# Mutating a minibinder against the phosphocarrier protein HPr

The target is the phosphocarrier protein HPr from Halanaerobiaceae.

Target sequence: MKHLQQQVVEIRNKTGIHARSASTLVQKANSFYSEISLVYEGKEADAKSILAVMSLGIDYGREVVVKAEGEDEEFAIKTLTEFINDLEDGE

Starting binder sequence: SNDNDPNKKYIERATFVKRSTGDEFEIEAVLVGKTITVTLPDGSSFEKEIIPGNSVTENLDLAILQGYGLLDDPDLRVKSLSKEVLPADQ

All structures and changes in binding described here are computed predictions, and none has been checked by measurement.

## Step 1: L71Y

Following L71Y, the complex with the target is predicted to be about as stable as before. The binder's loop residue L71 rests against target A19 and R20. Tyrosine keeps the backbone hydrogen bond with R20 but trades that packing for contact and a hydrogen bond with target S23. Gain and loss appear to cancel, and the starting design remains the baseline.

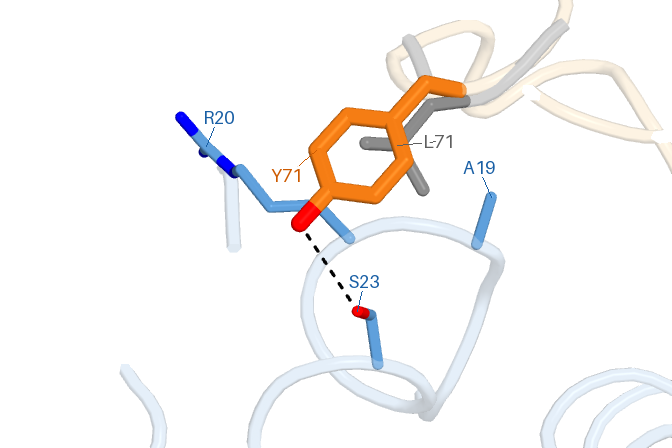
L71Y, with the old side chain in gray, the new one in orange and target A19, R20 and S23 in blue. The close-ups each come from a single predicted structure, whose polar contacts are dashed; a bond that most other predictions lack is treated as absent in the text.

## Step 2: D61E

In the D61E variant, the modelled interaction with the target is strengthened. From binder helix 1, D61 hydrogen-bonds to target S49 and the backbone of I50 and L51. Glutamate preserves these bonds and adds packing against S49, so its extra methylene may seat the carboxylate more comfortably. Elsewhere, binder E58 gains packing against target N30, while binder L65 loses target I50. D61E is carried forward into the baseline.

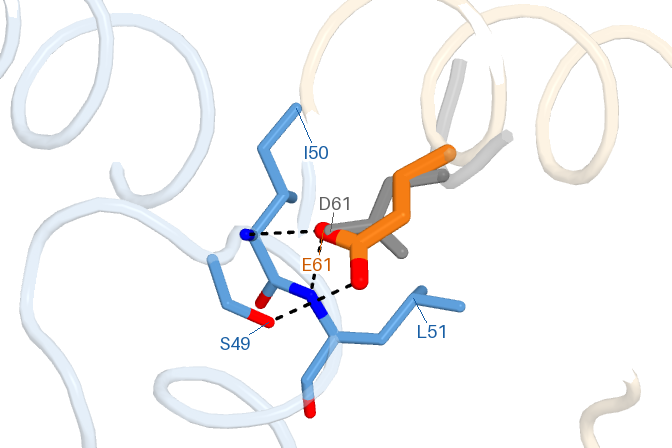
D61E beside target S49, I50 and L51.

## Step 3: V78L

After V78L, the predicted affinity for the target is far lower. V78, on binder strand 5, sits against target M54 and S55. The variant cannot be placed on the target reliably, so its contacts are unknown. The longer leucine may overfill a space that suits valine. The baseline keeps V78.

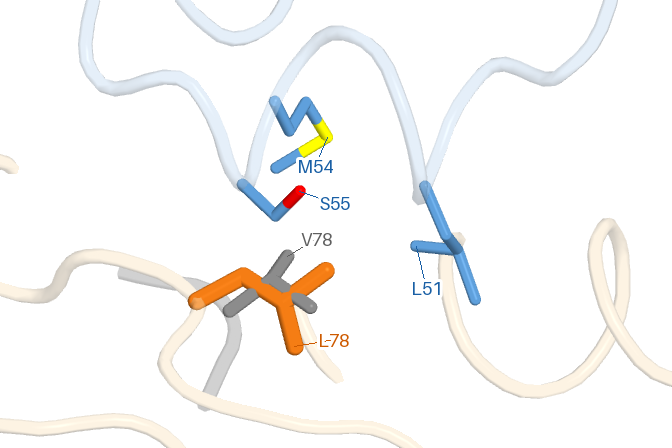
V78L with target L51, M54 and S55.

## Step 4: E58Q

E58Q leaves the binder's computed hold on the target about as it is in the baseline. This helix 1 position loses its hydrogen bond to target N30 but still lies against that residue, and binder L65 regains target I50. Neither the charge nor the hydrogen bond seems essential here. The mutation is not kept.

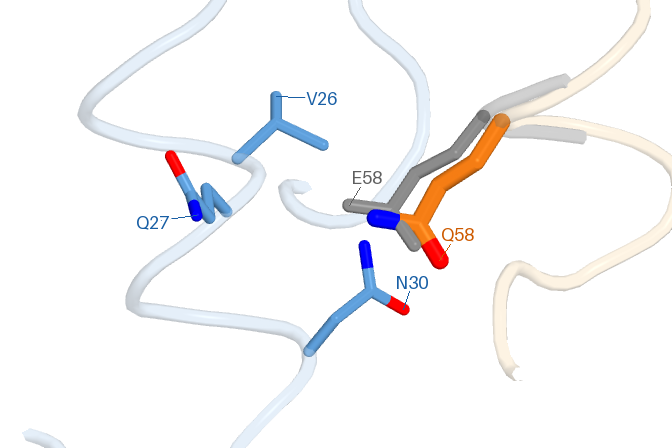
E58Q near target V26, Q27 and N30.

## Step 5: L81V

L81V yields a binder predicted to be roughly equivalent to the baseline. On strand 5, L81 touches target L51 and A52, whereas the shorter valine reaches only L51. Binder I64 also loses target L51. The lost contacts apparently contribute little, and the baseline is unchanged.

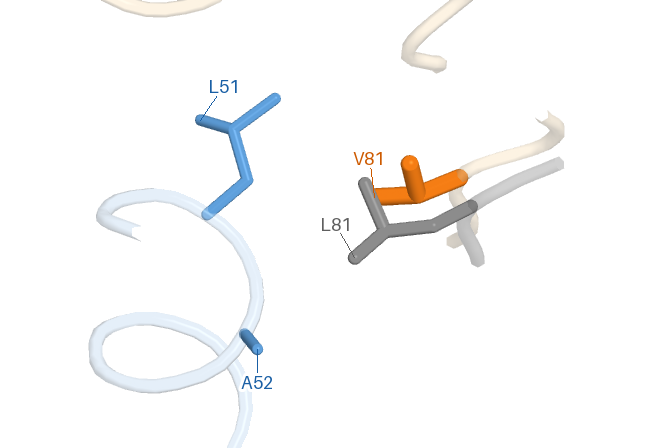
L81V next to target L51 and A52.

## Step 6: E58R

Following E58R, the modelled complex is much less stable. Glutamate's hydrogen bond and packing with target N30 give way to an arginine that only grazes target V26, N30 and I50. Binder T57 loses target S49 and binder L62 loses target I50, although binder L65 regains I50. Since neutral glutamine is tolerated, arginine's length or positive charge is a likelier cause than removal of the acid. E58R is dropped.

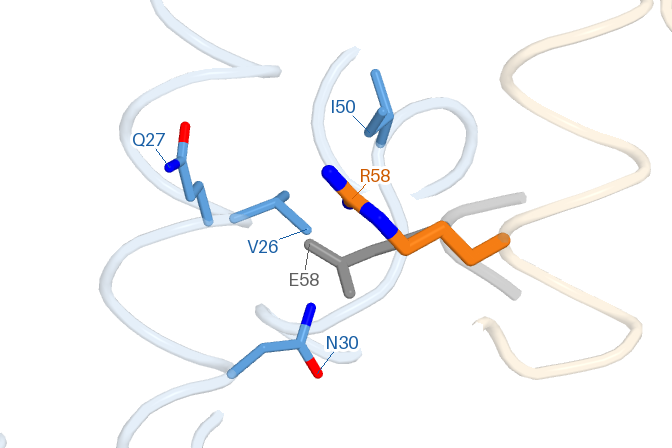
E58R with target V26, Q27, N30 and I50.

## Step 7: V78I

In the V78I variant, the predicted interaction is greatly weakened. Isoleucine retains target M54 and S55 and also reaches L51, but binder F16 loses target L51, and binder L71 no longer rests against target A19 and R20. Isoleucine is β-branched like valine, so the result, taken with V78L, suggests that extra volume here disturbs the wider fit. V78 stays.

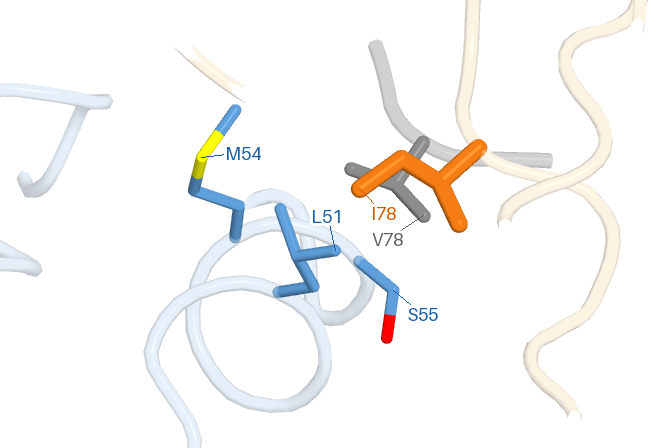
V78I beside target L51, M54 and S55.

## Step 8: L65M

After L65M, the computed affinity is much lower. L65, in binder helix 1, lies against target L51 and M54. Methionine adds target I50, but the binder shifts on the target. Binder Y68 now meets target A19, while the binder loses the F16 contact with target L51, the T57 contact with target S49 and the E58 hydrogen bond to target N30. Branched leucine may set the helix in place better than flexible methionine does. L65 is retained.

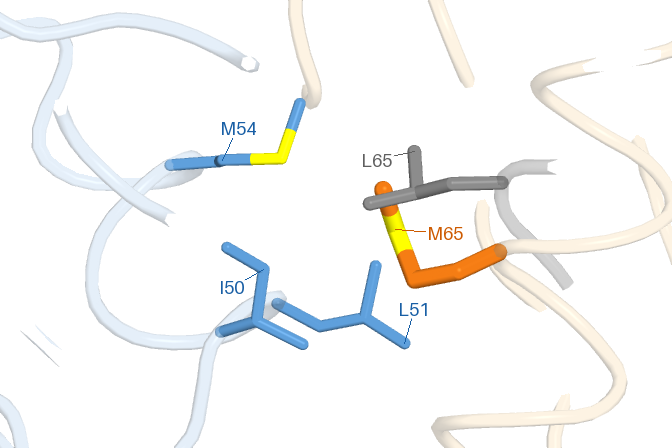
L65M with target I50, L51 and M54.

## Step 9: A14L

A14L leaves the predicted hold on the target far looser than the baseline's. A14, on binder strand 1, only brushes target L51, and the variant has no dependable binding arrangement to compare. What looks like spare room may be too small for leucine, which could crowd the interface or the binder's own core. The baseline keeps alanine.

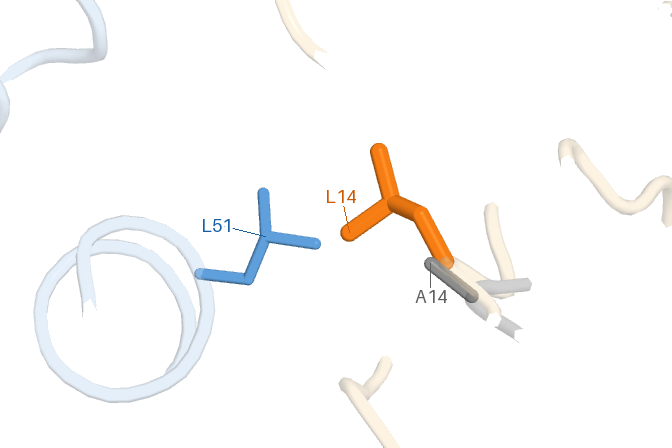
A14L near target L51, with the variant laid onto the earlier design's pose.

## Step 10: E61I

E61I yields what is expected to be a much looser binder. Binder E61 hydrogen-bonds to target S49 and the backbone of I50 and L51, where a target helix begins. Exposed backbone NH groups at a helix start are natural partners for a carboxylate, and isoleucine's side chain cannot accept their hydrogen bonds. That plausibly explains why no reliable complex emerges. E61 stays.

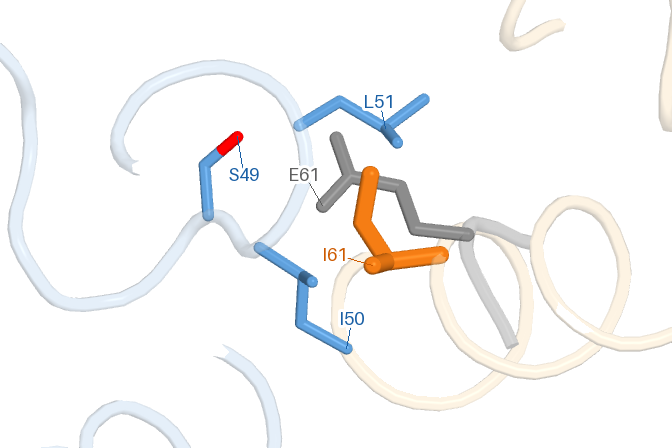
E61I overlaid on the earlier design's pose, with target S49, I50 and L51.

## Step 11: L71V

Following L71V, the complex is computed to be less stable. In the binder loop, leucine lies against target A19 and R20, while valine scarcely reaches A19. Tyrosine makes up for losing the same packing by engaging target S23, but valine seems too short to find a substitute. The mutation is set aside.

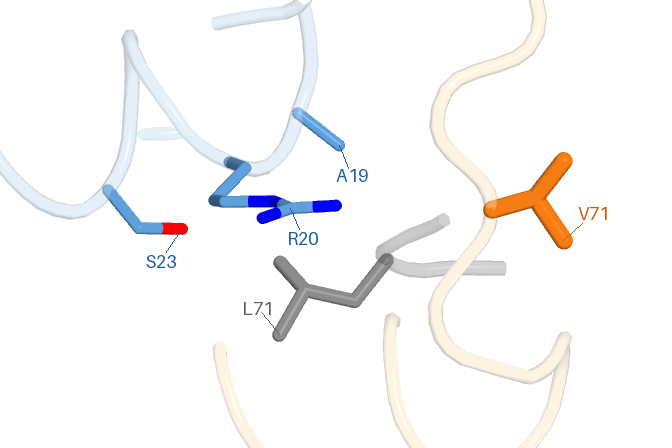
L71V near target A19, R20 and S23.

## Step 12: E61Y

In the E61Y variant, the modelled interaction is sharply weakened. No trustworthy placement on the target is found. Tyrosine can form hydrogen bonds, but its bulky, neutral side chain probably cannot reproduce glutamate's fit to target S49 and the backbone of I50 and L51. The baseline is unchanged.

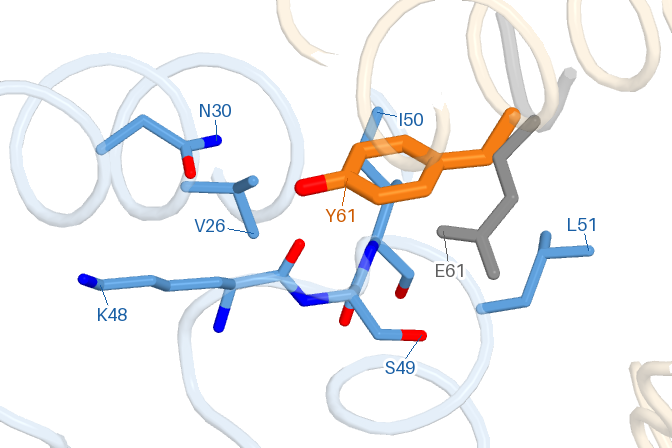
E61Y laid onto the earlier design's pose, among target V26, N30, K48, S49, I50 and L51.

## Step 13: E58L

After E58L, the predicted affinity for the target is higher. Leucine gives up the hydrogen bond to target N30 but spreads its packing across target Q27, N30 and I50, and binder L65 regains I50. With glutamine making little difference and arginine faring badly, this helix position appears to favor a compact nonpolar side chain that can cover I50. E58L joins D61E in the baseline.

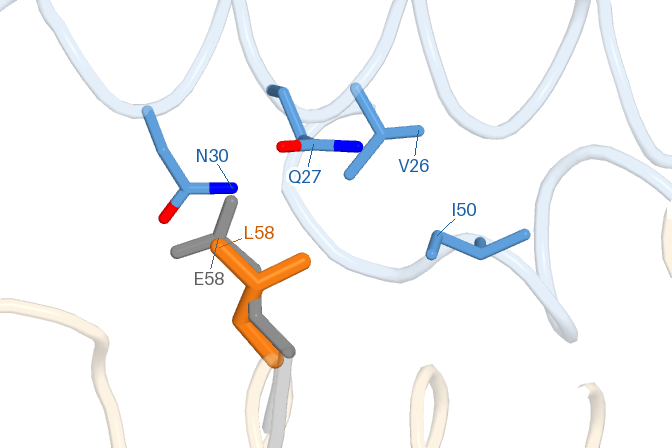
E58L with target V26, Q27, N30 and I50.

## Step 14: D72P

D72P leaves the modelled hold on the target looser than in the new baseline. The binder loop's D72 forms a salt bridge with target R20, whereas proline makes no lasting target contact. The backbone hydrogen bond from binder L71 to R20 also disappears, and binder L65 and L76 lose target L51 and M54, respectively. Both the missing charge and proline's constraint on the loop may contribute. D72 is kept.

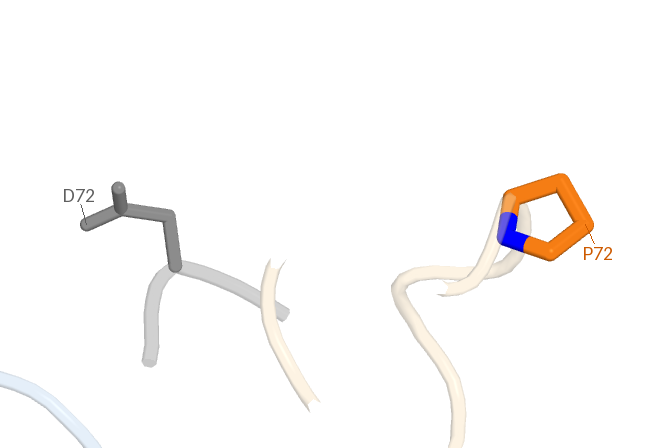
D72P, with the old binder laid onto the new pose and no target residue close enough to draw.

## Step 15: L81V

L81V, now applied alongside L58, again yields a binder predicted to be about equivalent to the baseline. Leucine and valine both touch target L51 from strand 5, and binder I64 once more loses that residue. A smaller nonpolar side chain seems adequate in either background, but the mutation is not carried forward.

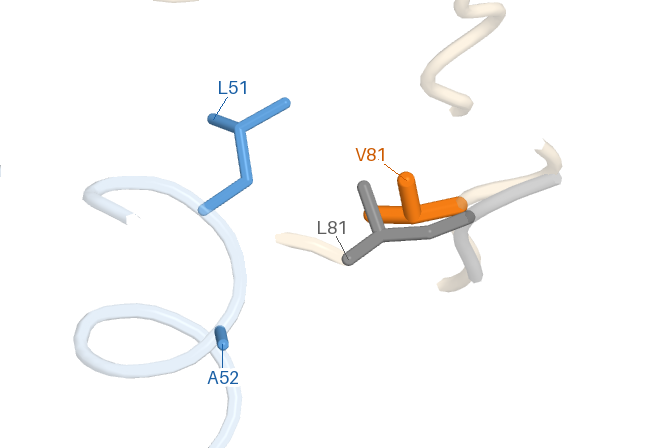
L81V beside target L51 and A52.

## Step 16: T57N

Following T57N, the predicted complex is less stable. T57, in binder helix 1, nestles against target S49. Asparagine makes only glancing contact with target K48 and S49, and binder I64 loses target L51. That I64 contact also goes in L81V without evident cost, which points to threonine's fit against S49 as the more important loss. T57 stays.

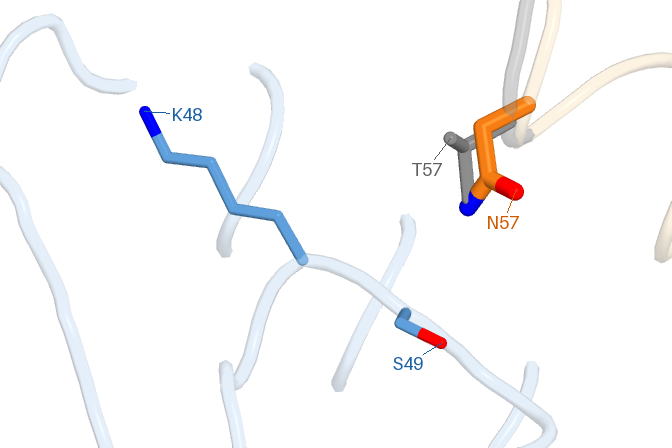
T57N next to target K48 and S49.

## Step 17: E61M

In the E61M variant, the computed interaction is greatly weakened. The binder again lacks a reliable position on the target. Methionine offers roughly glutamate's reach and flexibility but no carboxylate for target S49 and the backbone of I50 and L51, suggesting that length alone is not enough. The baseline keeps E61.

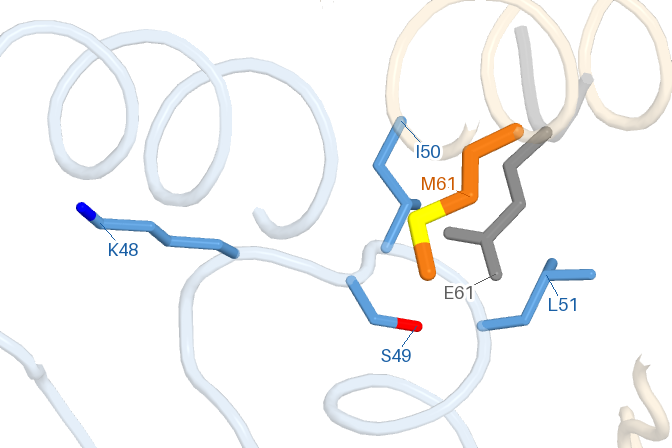
E61M overlaid on the earlier design's pose, with target K48, S49, I50 and L51.

## The design with D61E and E58L

The best design overall carries D61E and E58L. It is predicted to bind far better than the starting design, and its interface is modelled with confidence.

Final binder sequence: SNDNDPNKKYIERATFVKRSTGDEFEIEAVLVGKTITVTLPDGSSFEKEIIPGNSVTLNLELAILQGYGLLDDPDLRVKSLSKEVLPADQ

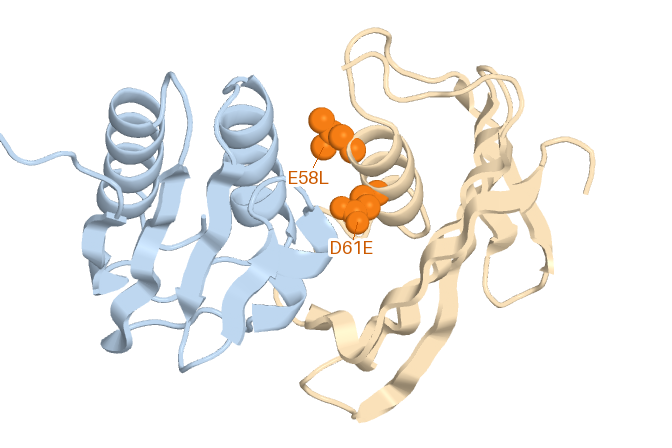
The whole final complex, with the target in pale blue, the binder in pale orange and the side chains changed by E58L and D61E as orange spheres.

## What this target wants from a binder

The predictions favor a carboxylate at binder position 61, facing target S49 and the backbone of I50 and L51. Glutamate does better than aspartate, while isoleucine, tyrosine and methionine all fare much worse.

Around this polar anchor, they favor closely fitted nonpolar side chains. Binder L58 covers target Q27, N30 and I50, and binder F16, L62, I64, L65, L76, V78 and L81 line the patch formed by target I50, L51 and M54. Binder T57 suits target S49. In the binder loop, leucine or tyrosine serves at 71, and D72 pairs with target R20. Position 81 accepts either leucine or valine.

The predictions argue against extra bulk at binder positions 14 and 78, methionine at 65 and arginine at 58, and less strongly against asparagine at 57, valine at 71 and proline at 72. As V78I and L65M suggest, a new local contact is of little use if the rest of the interface loses its fit.